# Mutations at the interface of a minibinder and a Rhizobium PAS domain

## The target and its site

The target was a PAS domain-containing protein from Rhizobium, possibly represented here by a single domain, and the binder was a 94-residue miniprotein.

Target sequence: MMSRLYFEPSKRELPTREAGTYSWNLATNTVMASASVAQLFDLPPDRVRCGLPIERFIEKVHADDRGAVARAIHEAIISGSPYQQTYRLIDGEGKATRVMEYGQCFRDPAGTPSQYAGMIFPVSNATPDCPSTALLRLCQTAQNAAESANNHPVSQLLELAVASLTLPEAVPMTAVVTRH

Starting binder: SEIFKLLEKEVDDAFKVKLTLRLIIVLFVLGMKDAKEKIKKEGGSEEDEKKLKEIFKKFVEKLKAKGYSEEEIKKKFEEYPDFYEDYKEVLEEE

This is the structural model for those sequences.
């Protein structure tokens, strides 16, 4: 809902799916996500809002891409480094949709991986003219929406994502602050 | 060969941070599936399948060292029936 309210599609060739956000509670293995993420993954929106295990999302990834996605997630959890990857999603009719994901794993004060959060965007198969600029604008729009809703945890995550997109060096894990 | 080194690194790394049993197993099962698919594309051998079983045995030993019982481990892998059917002999041995 949030991404749809603050995201105005292009008039010429609209993407079939909007950008969305997700949050993965690592202690419970529960991924909660926006309706647009549910649509991208061809999953029931009510179930995705209430939470589903990560396996339910991975099984929607193209078989040839699953290993790379799982490895990148594993590396992101262990290192805390930003995760950035393009992969294909397959719906129930076998139609492929290419998406780009930016995410990061955060740790609690004891140093235990606790929350993995990010954004997922549909991408064109055509060569993108300025993918970093488009991604930055989407994140800034979502950040403004989260601030307007007084959703400080989401606003903080999006602030870190914006910082990562504007700084070519790696984002230090200590710069990531989980809101108390 | 490269896939085995990567998988072994992932097994070792999974225990460097505090994760739930469910998550550790999910990540391992996904990594094993990827390794098996890549080995199959490269013309996998019986020696490759034996090495996958050895990696799974090492993973189970690391779970036991973390204090999980054999019963707990078996129950968790039973939630992944395709994987369980391929590798259940590792879980049923001493």
């Amino acid at each position: 809902m949030m991404s749809r309210l603050y995201f105005e599609p292009s008039k010429r060739e609209l993407p079939t799916r909007e950008a969305g956000t997700y949050s993965w509670n690592l202690a419970t293995n529960t991924v909660m996500a926006s309706a647009s993420v549910a649509q991208l993954f061809d999953l029931p929106p009510d179930r995705v809002r209430c939470g589903l295990p990560i396996e339910r999302f991975i099984e929607k990834v193209h078989a040839d891409d699953r290993g790379a996605v799982a490895r990148a997630i594993h590396e992101a959890i262990i290192s805390g480094s930003p995760y950035q990857q393009t992969y294909r999603l397959i719906d129930g009719e076998g139609k492929a949709t290419r998406v780009m994901e930016y995410g990061q794993c955060f740790r609690d004060p004891a140093g235990t991986p606790s929350q993995y959060a990010g954004m997922i965007f549909p991408v064109s198969n055509a060569t993108p003219d300025c993918p970093s600029t488009a991604l930055l604008r989407l994140c800034q729009t979502a950040q403004n929406a989260a601030e307007s809703a007084n959703n400080h945890p989401v606003s903080q995550l999006l602030e870190l994502a914006v910082a990562s997109l504007t700084l070519p060096e790696a984002v230090p894990m200590t710069a990531v602050v989980t809101r108390h | 060969s490269e896939i085995f080194k990567l998988l072994e690194k992932e097994v070792d790394d999974a225990f460097k941070v505090k994760l739930t049993l469910r998550l550790i197993i999910v990540l391992f099962v996904l990594g094993m599936k990827d390794a098996k698919e890549k080995i199959k594309k490269e013309g996998g051998s019986e020696e490759d399948e034996k090495k996958l079983k050895e990696i799974f045995k090492k993973f189970v030993e690391k779970l036991k060292a973390k204090g999980y019982s054999e019963e707990e481990i078996k129950k968790k892998f039973e939630e992944y029936p395709d994987f369980y059917e391929d590798y259940k002999e590792v879980l049923e041995e001493e």

The site combined a helical face of the target, carrying D64, R66, G67, R71, H74, I77 and I78, with E55 on another helix and surface around L26–N29 and T112–P113. The binder met it mainly through its first two helices and the loop between them.

All structures and changes in binding were computed, and none was measured experimentally. Each variant was compared with the baseline, the best design up to that point. Mutations always refer to the binder.

## The first two helices and their connecting loop

The first variant combined E10Q and T20D. On the first helix, E10 had formed a salt bridge with target R71 and lain against H74, while T20, in the loop, had rested on target A27. The variant was predicted to bind more tightly and became the baseline. Q10 kept only the H74 contact, D20 merely grazed target L26 and A27, and binder R22 left target N29. These losses do not explain the gain, though they suggest that the salt bridge at position 10 was dispensable.

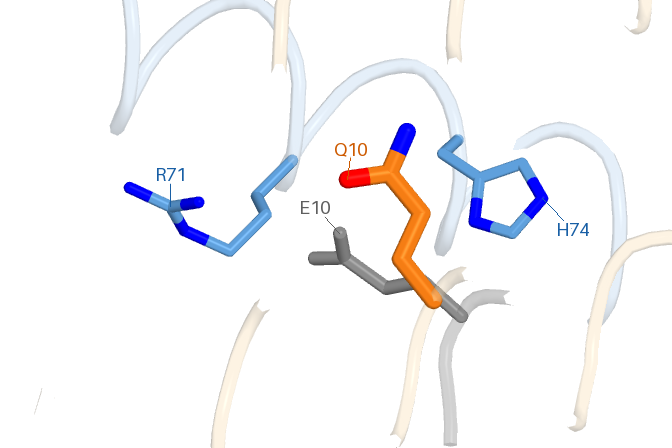
Binder mutation E10Q near target R71 and H74, with the old side chain in gray, the new one in orange and target residues in blue. Dashes in these pictures mark polar contacts in a single prediction; only those that persist from model to model count as bonds in the text.

G31L and D34A altered the second helix, where G31 had no persistent target contact and D34 lay against target G67 and paired with R71. This variant ranked worse and was set aside. It could not be placed reliably on the target, so added bulk and lost charge both remained possible causes.

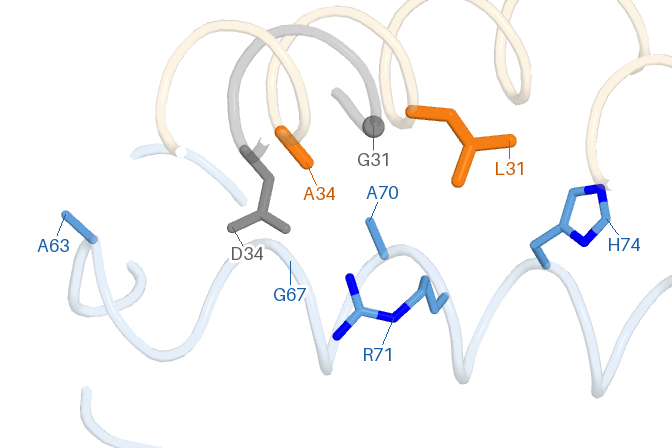
G31L and D34A beside target A63, G67, A70, R71 and H74.

D13E, K16T and L19M came next. D13 had only brushed target H74 and I78, K16 had made no lasting contact, and L19 had rested on target I77 and P113. Predicted binding was stronger, and all three were carried forward. E13 hydrogen-bonded to H74 and met I78, T16 grazed I78, and M19 retained only I77. The longer reach of glutamate may have helped, although no mutation was isolated.

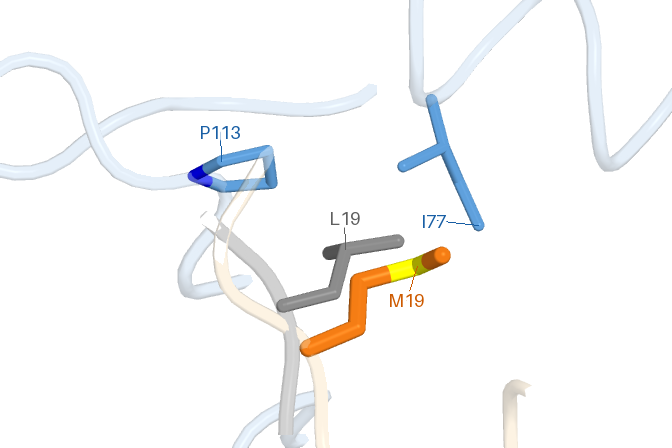
L19M with target I77 and P113.

Within the loop, V17I was paired with D20E. V17 had sat against target I78 and P113, and D20 had skimmed target L26, A27 and N29. The pair was computed to be favorable and joined the baseline. I17 kept the contacts of valine, and E20 settled against A27. Binder M19 gained P113 and binder R22 gained target T28 and N29, while contacts of binder E13 with I78, L23 with W24 and R22 with E55 were lost. Slightly larger side chains may have seated the loop better.

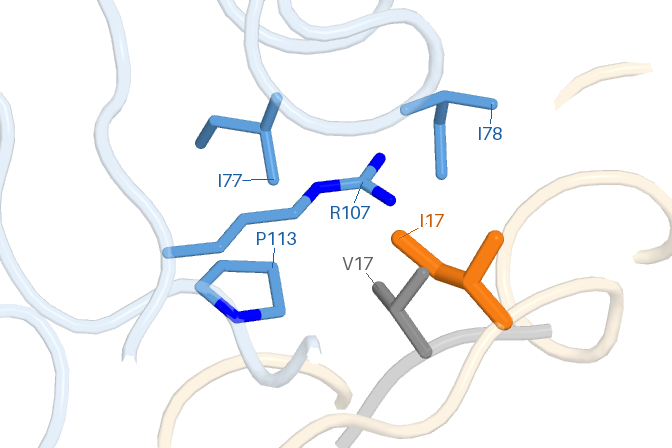
V17I among target I77, I78, R107 and P113.

L27S replaced a second-helix leucine that had leaned on target I77. Predicted binding was far weaker, and the leucine was retained. No dependable bound structure emerged, but a small, polar serine would be expected to cover that isoleucine poorly.

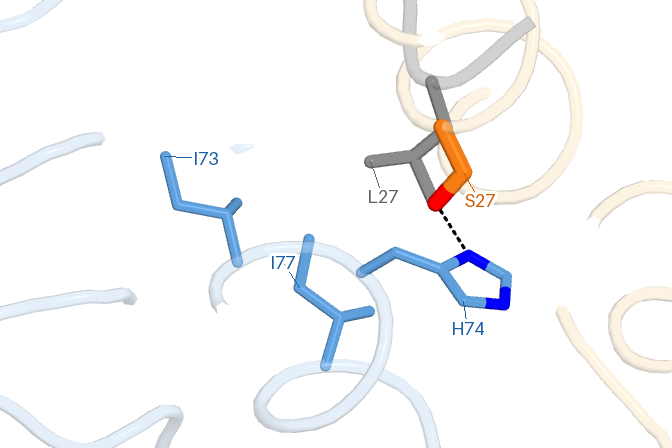
L27S near target I73, H74 and I77.

## The edges of the interface and the face around target R71

Another variant combined I3E, T16L and K41F. I3 and T16 had lightly touched target R71 and I78, respectively, and K41 had formed a salt bridge with target D64. It ranked worse and was not kept. The binder adopted a different pose, with L16 against target S34 and neither E3 nor F41 steadily engaged. Losing the salt bridge may have contributed, but the rearrangement obscured individual effects.

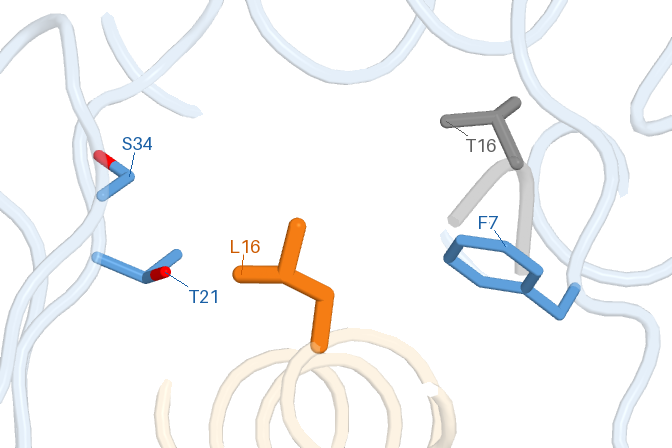
T16L with target F7, T21 and S34, the old binder being superimposed on the new pose.

K41R changed only the lysine that paired with target D64. This variant was predicted to bind more tightly and became the baseline. R41 preserved the salt bridge, and its longer side chain and broad guanidinium group plausibly met the carboxylate with better geometry.

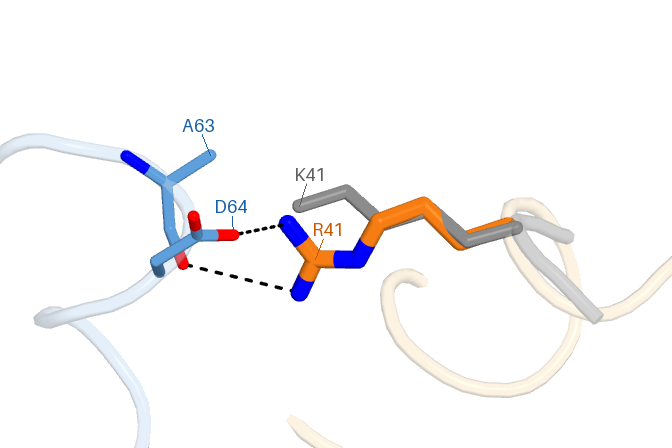
K41R beside target A63 and D64.

A14I was then combined with D34A. A14, on the first helix, had just reached target I78, while D34 had contacted target G67 and R71. The combination was computed to be strongly unfavorable and was discarded. I14 only brushed H74 and I78, and A34 skimmed G67 and A70 without any bridge to R71. A charge pair had apparently been given up for little new packing, though either mutation could have been responsible.

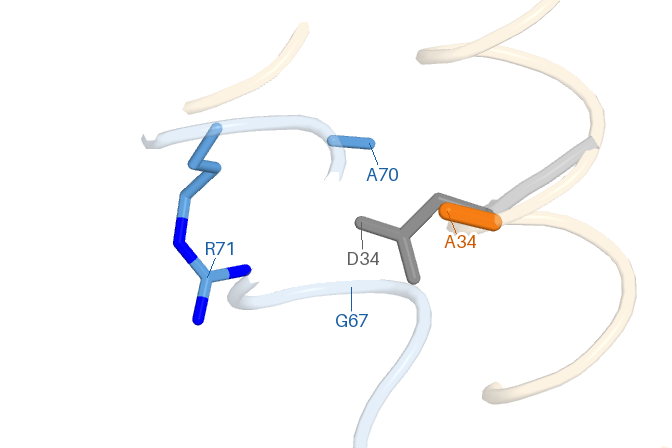
D34A opposite target G67, A70 and R71.

G31L was also tried alone, replacing the glycine that lacked a steady target partner. It ranked far worse, leaving the baseline unchanged. Yet L31 contacted target A70, R71 and H74, binder Q10 gained R71 and a backbone hydrogen bond with H74, and binder L30 reached target I58. The extra contacts do not account for the result. One inference is that glycine allowed the helices a close approach that leucine crowded.

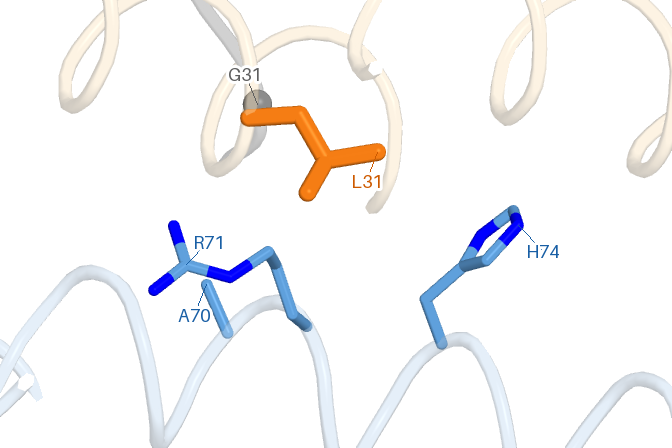
G31L facing target A70, R71 and H74.

## Around target H74, I78 and A27

E13H and K18I were introduced together. E13 had hydrogen-bonded to target H74 while lying near the like-charged E75, and K18 had grazed target G111, T112 and P113. Predicted binding was much weaker, so both original residues stayed. The variant's placement was too uncertain to interpret. Any relief of repulsion from E75 seemingly failed to offset the costs, perhaps including loss of the H74 bond.

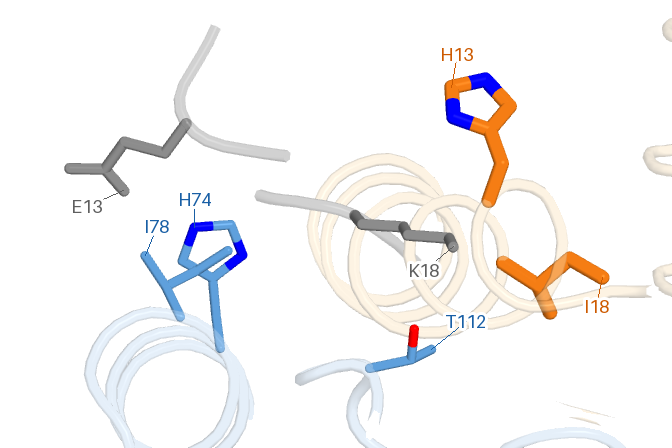
E13H and K18I near target H74, I78 and T112, with the variant superimposed on the earlier design's pose.

A14I reappeared with E94A. A14 had been in slight contact with target I78, and the terminal E94 had no regular partner on the target. This variant ranked far worse and was dropped. It too lacked a trustworthy pose. Because both variants containing I14 fared poorly, a bulky, branched residue there was the likelier cause, although it was never tested alone.

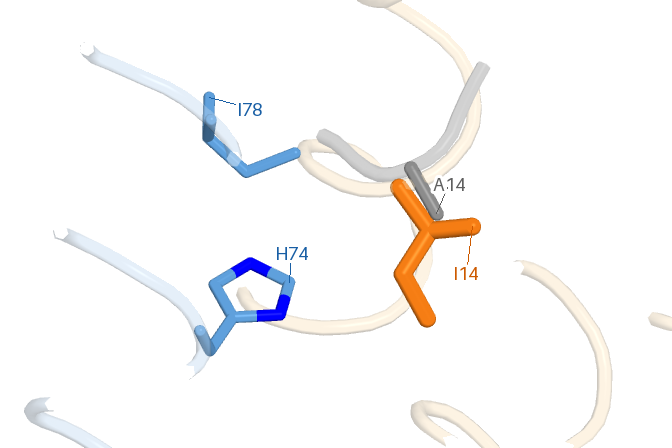
A14I near target H74 and I78, with the variant overlaid on the earlier design's pose.

E20D was paired with G31L, changing the glutamate against target A27 and the unengaged glycine. The variant was predicted to bind more weakly and was not adopted. D20 still met A27, L31 again lay against target A70, R71 and H74, and binder Q10 and L30 gained the same contacts as before. Since G31L had been unfavorable alone, the loss did not need to involve aspartate.

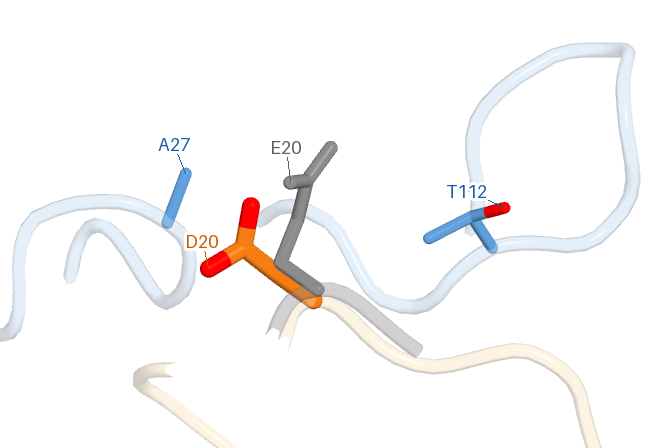
E20D with target A27 and T112.

## From target I77 and P113 to D64

L27Q placed glutamine where leucine had covered target I77. Predicted binding was far weaker, and leucine remained. Q27 still touched I77 and added a hydrogen bond to target H74. Binder L30 gained target I58, but binder L6 and V26 lost R71 and N29, respectively. Together with L27S, this suggested that the position needed hydrophobic character, for which a hydrogen bond was no substitute.

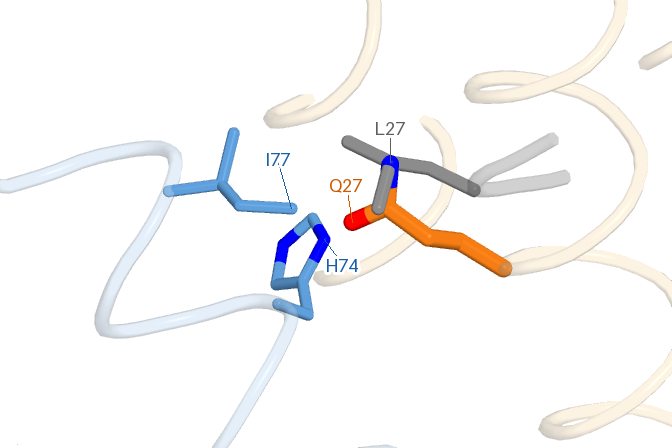
L27Q beside target H74 and I77.

I17Y exchanged the isoleucine lying against target I78 and P113. It was computed to be highly unfavorable and was rejected. Y17 kept those partners, added T112 and hydrogen-bonded to R107, but the pose shifted. Binder M19 moved from P113 to I77, E20 gained target T28 and a backbone hydrogen bond with L26, and binder L6 and R22 lost R71 and T28, respectively. The ring was probably too large for a space that accommodated valine or isoleucine.

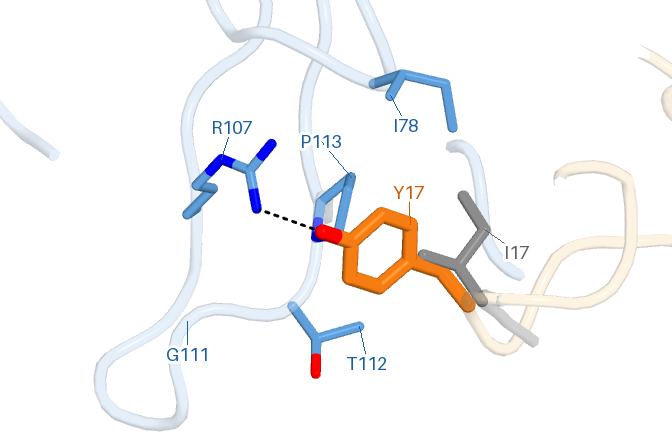
I17Y among target I78, R107, G111, T112 and P113, with the old binder superimposed on the new pose.

R41N replaced the arginine bridging to target D64. The variant was predicted to bind much more weakly, so arginine was kept. N41 made no stable target contact, and the nearby salt bridge between binder E37 and target R66 also disappeared. A long, positive side chain thus appeared to secure this end of the second helix.

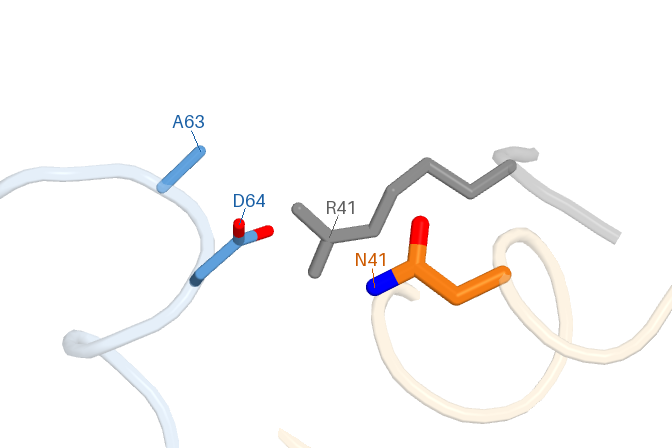
R41N near target A63 and D64.

E20D, I39A and K88R formed a further variant. E20 had rested on target A27, whereas I39, on the second helix, and K88, on the fifth, had no persistent target contacts. It ranked far worse and was set aside. D20 only skimmed target L26 and A27, and A39 and R88 remained unengaged. Binder R22 lost target T28 and N29, and V26 lost N29, while binder L23 gained W24 and L30 gained I58 and A70. Looser seating of the loop or weaker packing within the binder could have been responsible.

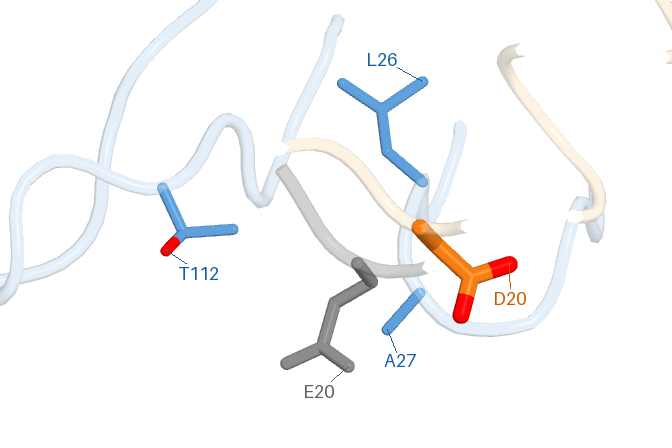
E20D beside target L26, A27 and T112.

## The resulting interface

The best design was the baseline established by K41R. It differed from the start by E10Q, D13E, K16T, V17I, L19M, T20E and K41R, ranked far better, and had a confidently predicted interface.

Final binder: SEIFKLLEKQVDEAFTIKMELRLIIVLFVLGMKDAKEKIKREGGSEEDEKKLKEIFKKFVEKLKAKGYSEEEIKKKFEEYPDFYEDYKEVLEEE

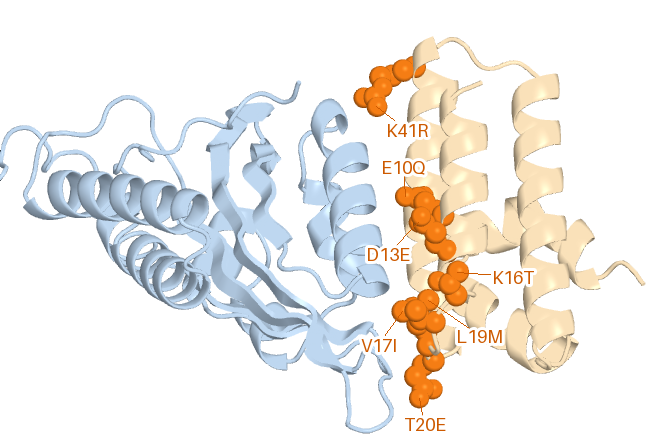
The whole final complex, with the target in pale blue, the binder in pale orange and side chains that differ from the start as orange spheres.

The predictions favored aliphatic side chains on the target's hydrophobic patch, with leucine at binder position 27 against I77 and a moderately sized residue such as isoleucine at 17 against I78 and P113. Binder L23 and M19 extended this cover. At the charged edge, they favored arginine at 41 for target D64, alongside the retained acidic residues at 34 and 37 for R71 and R66. Q10 and E13 at target H74, and E20 at target A27, belonged to favorable combinations, although their separate contributions were unresolved.

The predictions argued against polar residues at binder position 27, tyrosine at 17, loss of the positive charge at 41, and bulk in place of G31. Less certainly, they also disfavored enlarging A14 or removing the charge of D34. Added contacts did not ensure tighter predicted binding, and this site appeared to prefer side chains that fitted without displacing their neighbors.